The surface this nanobody covers on its target, a YolD-like family protein from Paenibacillus, runs from a largely polar loop, along a helix with an acidic start and exposed leucines, to a hydrophobic patch bordered by an arginine. CDR2 lies against the loop, CDR3 over the helix and patch, and CDR1 near the arginine.

The target sequence: MTADLNLKYYDLPNYDEFALQELGESLEAAASSKRPTTLMVFKIGEVTGVIEKMDATTRKIHLQTEEQGLFKIPFLEIWSVEDPAS

The starting nanobody: DVQLVESGGGVVQPGGSLRLSCVASGYTFGLDLMGWYRQAPGKEREKVAHILSGGHTRYADSAKGRFTISRDESKNTVYLQMNSLRPEDTAAYYCRAYDFFRSSSYWGQGTLVTVSS

Residues are numbered sequentially along each chain, without an antibody numbering scheme. All structures and effects on binding are computational predictions, and none has been measured. Each design makes one substitution in the template, the best sequence so far, which is initially the starting nanobody.

## Design 1: Leu52 to Met

Changing leucine 52 to methionine alters a CDR2 residue that rests against the target's Asn14, Tyr15 and Leu76. The modelled interaction gets much weaker. Methionine keeps Tyr15 and reaches Leu20 but leaves Asn14 and Leu76, suggesting that a compact, branched side chain fits here better than a long, flexible one.

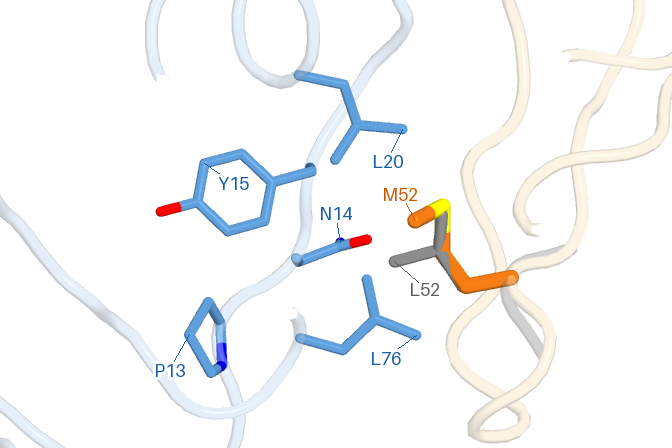
Leucine 52 (gray) to methionine (orange), with the target's Pro13, Asn14, Tyr15, Leu20 and Leu76 in blue. Here and below, any dashes link polar atoms that lie close in one sampled model; a bond that most other predictions lack is treated as absent in the text.

## Design 2: Gly30 to Asp

In CDR1, glycine 30 to aspartate adds an acid where the backbone hydrogen-bonds to the target's Arg59. This is predicted to be very harmful. The nanobody cannot be placed reliably, so there are no contacts to explain why; perhaps the loop needs glycine's small size or backbone freedom.

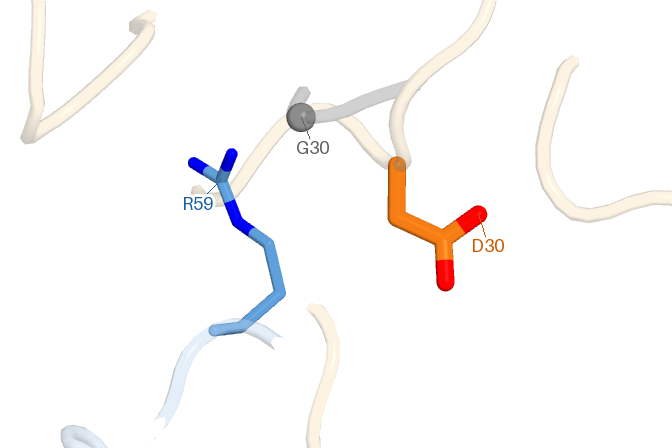
Glycine 30 to aspartate, overlaid on the template's pose beside the target's Arg59.

## Design 3: Gly30 to Glu

Glycine 30 to glutamate puts a longer acid at that same backbone contact with Arg59. It is expected to hurt. Glutamate lies against the arginine and forms a salt bridge, but the backbone hydrogen bond goes. With both acids faring poorly, charge pairing seems unable to repay the loss of glycine.

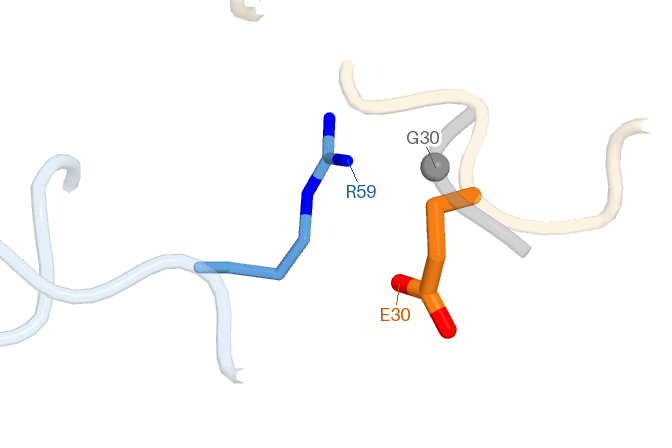
Glycine 30 to glutamate, next to the target's Arg59.

## Design 4: Tyr98 to Ile

Tyrosine 98 to isoleucine replaces a CDR3 ring lying along Glu17, Leu20 and Gln21 of the target helix. The modelled interaction weakens sharply, and no dependable binding arrangement emerges. Isoleucine is hydrophobic, but probably too short and differently shaped to cover the helix as a flat ring does.

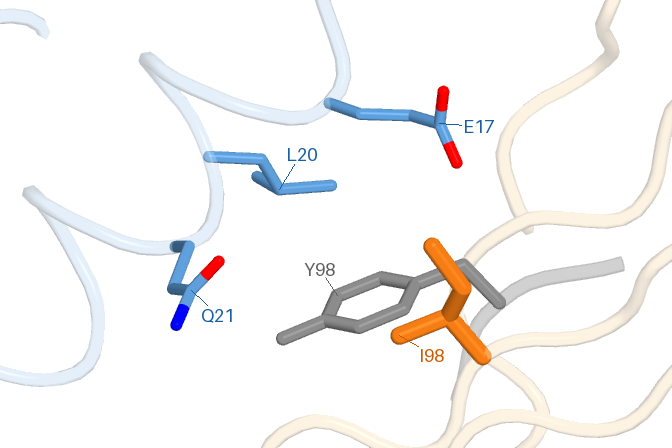
Tyrosine 98 to isoleucine, with the target's Glu17, Leu20 and Gln21.

## Design 5: Gly54 to Asn

In CDR2, glycine 54 to asparagine adds a side chain where the nanobody only grazes the target's Leu76. The substitution is predicted to be helpful, and this design becomes the template.

Asn54 now sits against Leu76. The nanobody's framework residues Tyr37 and Lys47 gain a hydrogen bond and a salt bridge, respectively, to the target's Glu17, and its His56 bonds to the backbone of Pro13. Some contacts lapse, including that of its Gly30 with Arg59. Better coverage of Leu76 is a plausible cause, since the same framework contacts appear in design 1 without rescuing it.

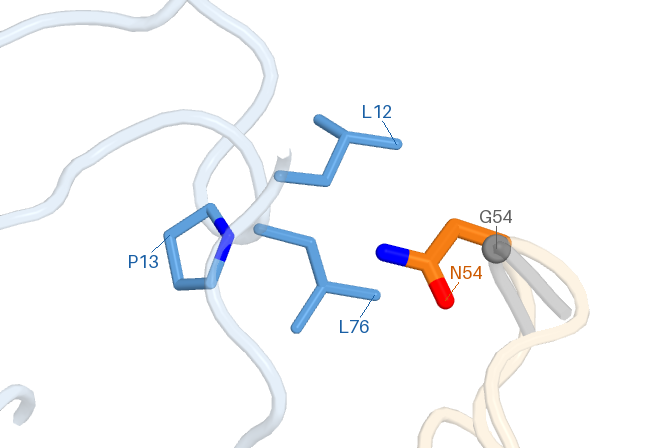
Glycine 54 to asparagine, near the target's Leu12, Pro13 and Leu76.

## Design 6: Phe101 to Leu

Phenylalanine 101 to leucine shrinks a CDR3 residue nestled among the target's Met54, Asp55, Ala56, Arg59, Ile61 and Phe75. This is expected to hurt badly. The nanobody's placement becomes uncertain, presumably because leucine lacks the reach and broad face needed to fill this patch.

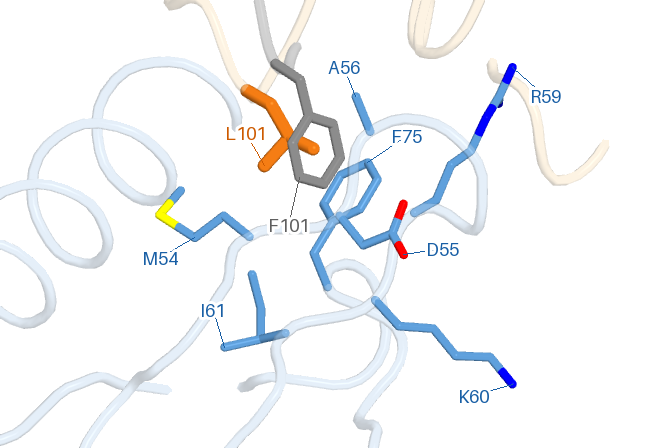
Phenylalanine 101 to leucine, among the target's Met54, Ala56, Arg59, Ile61 and Phe75.

## Design 7: Phe101 to Lys

With phenylalanine 101 to lysine, a flexible, positive side chain replaces the ring in that same patch. The modelled interaction is far weaker, with no trustworthy pose. Burying a charge among hydrophobic groups and beside the target's Arg59 would likely compound the loss of the ring.

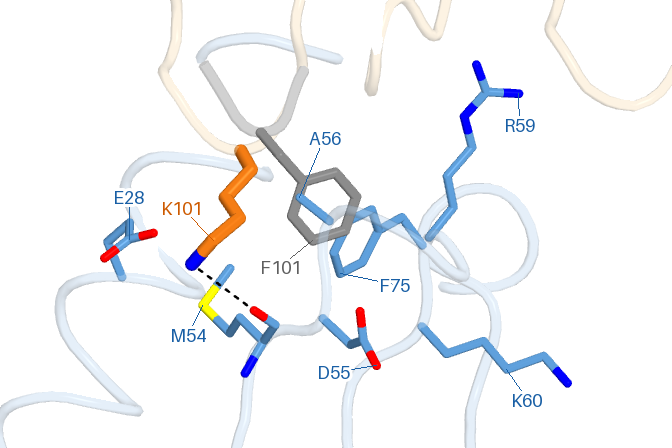
Phenylalanine 101 to lysine, with the target's Glu28, Met54, Ala56, Arg59 and Phe75.

## Design 8: Phe29 to Ser

Phenylalanine 29 to serine removes a CDR1 ring that, in the current template, only brushes the target's Arg59. The modelled interaction gets stronger, and Ser29 is carried forward with Asn54. Serine hydrogen-bonds to Arg59, while the nanobody's Tyr98 picks up contact with Gln21. A small polar group may suit this charged edge better than a large ring with little to lean on.

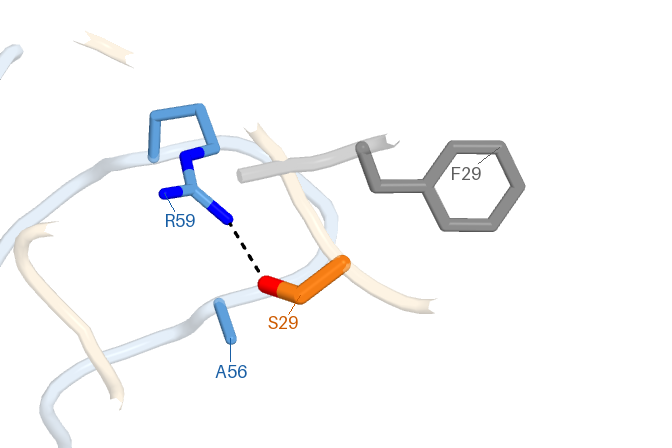
Phenylalanine 29 to serine, with the earlier nanobody overlaid on the new pose near the target's Ala56 and Arg59.

## Design 9: Phe100 to Leu

In CDR3, phenylalanine 100 to leucine changes the residue spanning the target's Leu20, Leu23, Gly24, Leu27 and Phe75. It is predicted to be very harmful, and the complex is too uncertain to read contacts from. Lacking a side chain, Gly24 probably leaves a hollow on the helix that a ring fills better than leucine.

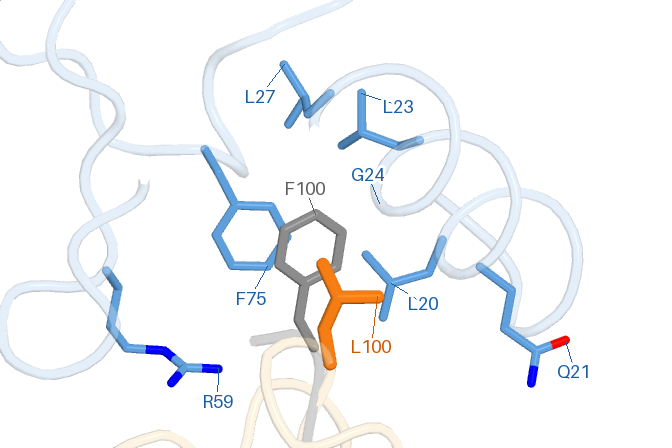
Phenylalanine 100 to leucine, with the target's Leu20, Leu23, Gly24, Leu27 and Phe75.

## Design 10: His56 to Val

Histidine 56 to valine alters a CDR2 residue that touches the target's Leu12 and Asn14 and hydrogen-bonds to the backbone of Pro13. This is expected to help greatly, and Val56 joins the template.

Valine keeps Leu12 and Asn14 but gives up the hydrogen bond. Elsewhere in the nanobody, His50 gains a hydrogen bond to Asn14, while Phe100 loses contact with Leu27, Phe101 with Ile61 and Tyr98 with Gln21. A compact nonpolar group may sit more comfortably against Leu12, though the contacts do not account for so large a gain.

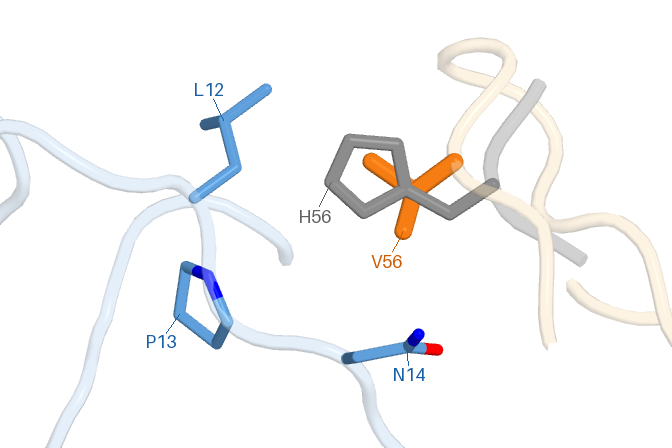
Histidine 56 to valine, beside the target's Leu12, Pro13 and Asn14.

## Design 11: Phe100 to Leu

Phenylalanine 100 to leucine is now made in the Val56 template, where the ring meets the target's Leu20, Leu23, Gly24 and Phe75. The modelled interaction gets much weaker. Leucine reaches all the same residues, although the nanobody's Ser29 loses its hydrogen bonds to Arg59. Touching the same neighbours is apparently no substitute for filling the space between them.

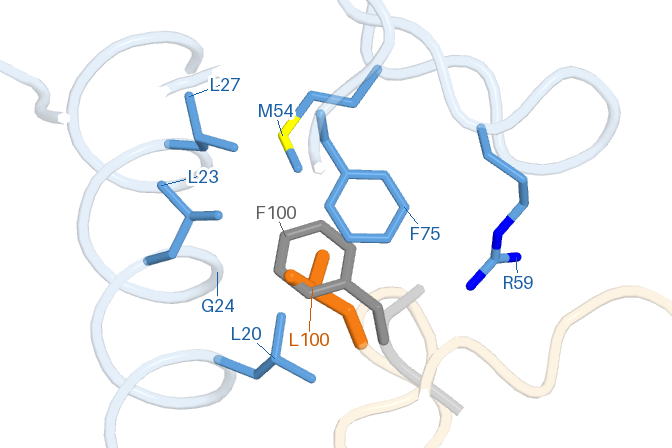
Phenylalanine 100 to leucine, surrounded by the target's Leu20, Leu23, Gly24, Met54 and Phe75.

## Design 12: Phe101 to Glu

Phenylalanine 101 to glutamate places an acid where the ring contacts the target's Met54, Asp55, Ala56, Arg59 and Phe75. The change is predicted to be severely harmful. Glutamate retains only Ala56 and forms no salt bridge with Arg59, so hydrophobic packing appears to be lost with nothing in return.

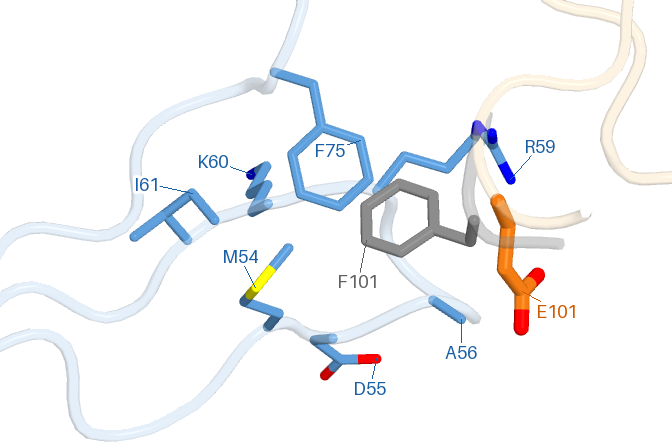
Phenylalanine 101 to glutamate, with the target's Met54, Asp55, Ala56, Arg59 and Phe75.

## Design 13: Phe101 to Leu

On the present template, phenylalanine 101 to leucine offers those same target residues a smaller nonpolar partner. It is expected to hurt a great deal. Leucine holds on to Ala56, Arg59 and Phe75 but misses Met54 and Asp55, supporting the idea that this site needs the ring's full reach.

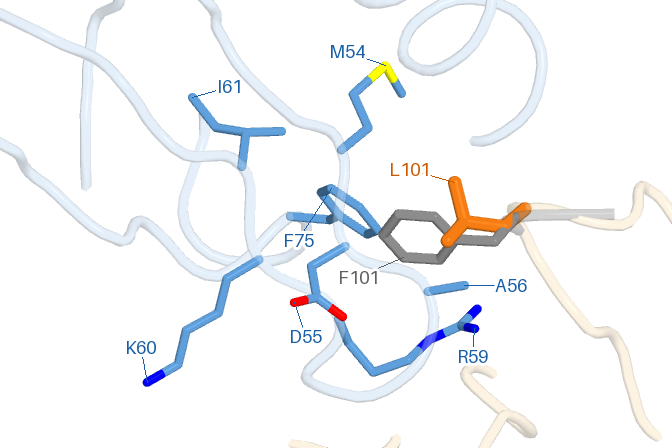
Phenylalanine 101 to leucine, near the target's Met54, Asp55, Ala56, Arg59 and Phe75.

## Design 14: Thr57 to Ile

Threonine 57 to isoleucine changes a CDR2 residue whose backbone hydrogen-bonds to the target's Asn14. This is predicted to be harmless but no real improvement, so the template keeps threonine. The bond survives, and because it comes from the main chain, the side chain probably matters little.

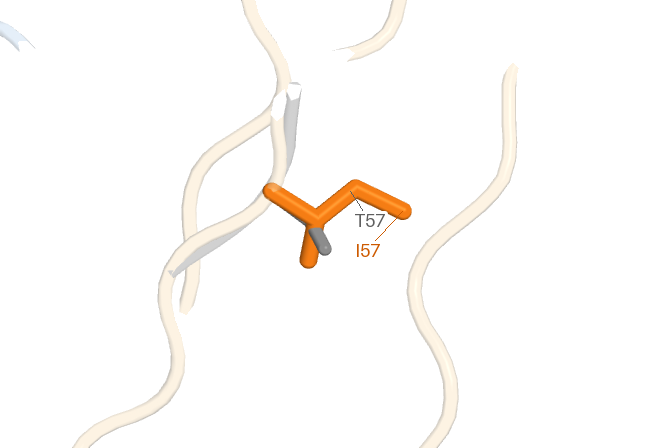
Threonine 57 to isoleucine, with no target residue near enough to show.

## Design 15: His50 to Ile

Histidine 50 to isoleucine replaces a CDR2 side chain that hydrogen-bonds to the target's Asn14 and Tyr15 backbone and leans on Asp16. The modelled interaction gets weaker. Isoleucine still meets Asp16 but cannot make those bonds, and the nanobody's Thr57 also lets go of Asn14. This part of the loop seems to need a polar partner.

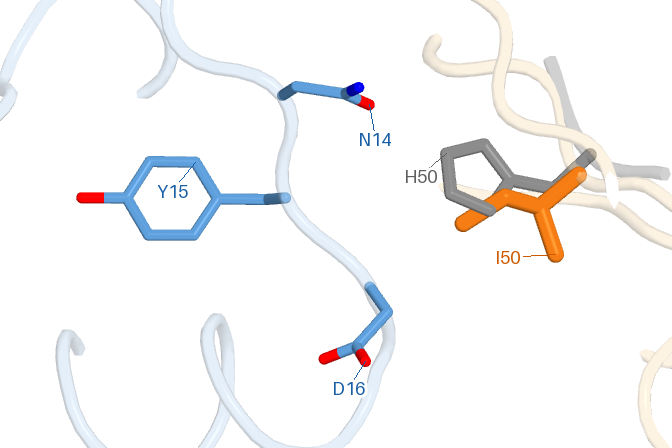
Histidine 50 to isoleucine, with the target's Asn14, Tyr15 and Asp16.

## Design 16: Phe101 to Asp

Phenylalanine 101 to aspartate brings a short acid to the ring's place between the target's Met54, Asp55, Ala56, Arg59 and Phe75. It is predicted to be very harmful. As with glutamate, only the Ala56 contact remains, and the likely costs are an unfilled patch and a poorly accommodated charge.

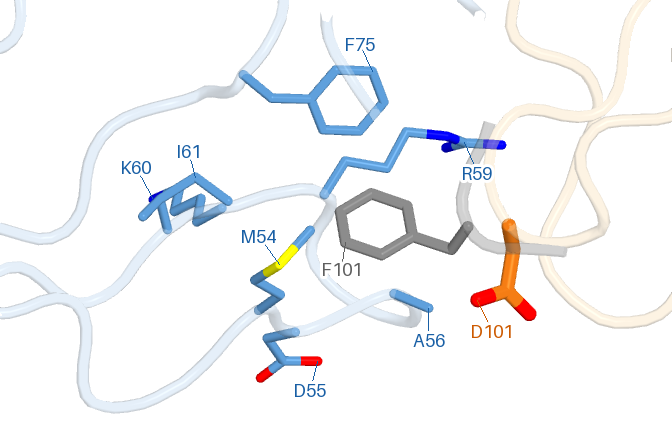
Phenylalanine 101 to aspartate, among the target's Met54, Asp55, Ala56, Arg59 and Phe75.

## Design 17: Arg96 to Gly

Arginine 96 to glycine removes a CDR3 side chain that lies against the target's Glu17 and forms a salt bridge with it. The modelled interaction is essentially unchanged, and the template keeps arginine. Glycine makes no lasting contact, but the nanobody's Tyr37 and Lys47 also engage Glu17 and may make the arginine redundant. Ser29 loses its hydrogen bonds to the target's Arg59 here too, so that loss alone is unlikely to explain designs 11 to 13.

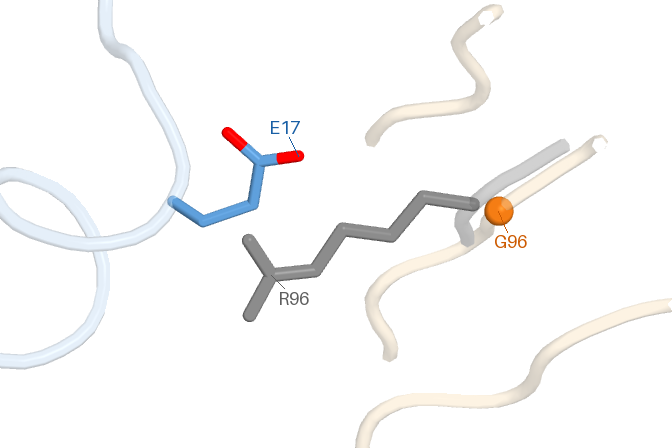
Arginine 96 to glycine, beside the target's Glu17.

## Design 18: Tyr98 to Gly

Tyrosine 98 to glycine removes a ring that now rests on the target's Leu20. This is expected to hurt considerably. Glycine has no persistent contact, and the nanobody also loses Leu33's packing against Asp16 and Lys47's salt bridge to Glu17. Taken with the isoleucine result, this suggests that the tyrosine both covers the helix and braces its own neighbours.

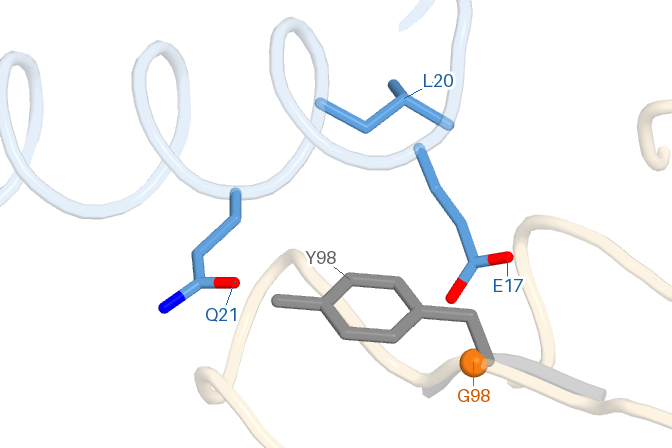
Tyrosine 98 to glycine, with the target's Glu17, Leu20 and Gln21.

## What the target asks of a binder

The best sequence is design 10, which combines glycine 54 to asparagine, phenylalanine 29 to serine and histidine 56 to valine. Its modelled interaction is much stronger than that of the starting nanobody.

The final nanobody: DVQLVESGGGVVQPGGSLRLSCVASGYTSGLDLMGWYRQAPGKEREKVAHILSNGVTRYADSAKGRFTISRDESKNTVYLQMNSLRPEDTAAYYCRAYDFFRSSSYWGQGTLVTVSS

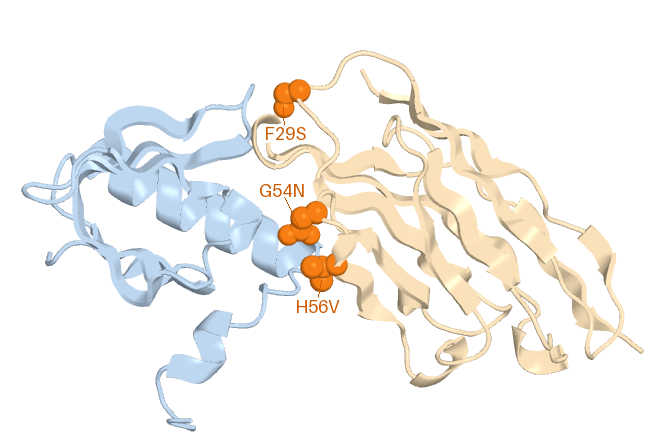
The final complex, with the target pale blue, the nanobody pale orange and the substituted side chains Ser29, Asn54 and Val56 as orange spheres.

Above all, the predictions favor keeping the aromatic residues of CDR3: Tyr98 on the target's Leu20, Phe100 over Gly24 and the surrounding leucines, and Phe101 between Met54, Arg59 and Phe75. Smaller aliphatic replacements are strongly disfavored at all three positions, as is either charge at 101.

Along the target's loop, they favor a hydrogen-bonding histidine at nanobody position 50 and a compact valine at 56, with leucine at 52 and asparagine at 54 covering the target's Leu76. Isoleucine at 50 and methionine at 52 are best avoided. Beside the target's Arg59, they favor a small polar residue at 29 and glycine at 30.

Nanobody positions 57 and 96 each tolerate the one replacement tried. Salt bridges alone are a poor guide on this surface: the substitution that adds one at 30 is predicted to be harmful, and the one that removes one at 96 harmless. The predictions instead favor rings that fill the hydrophobic patch, bordered by modest side chains that fit its edges.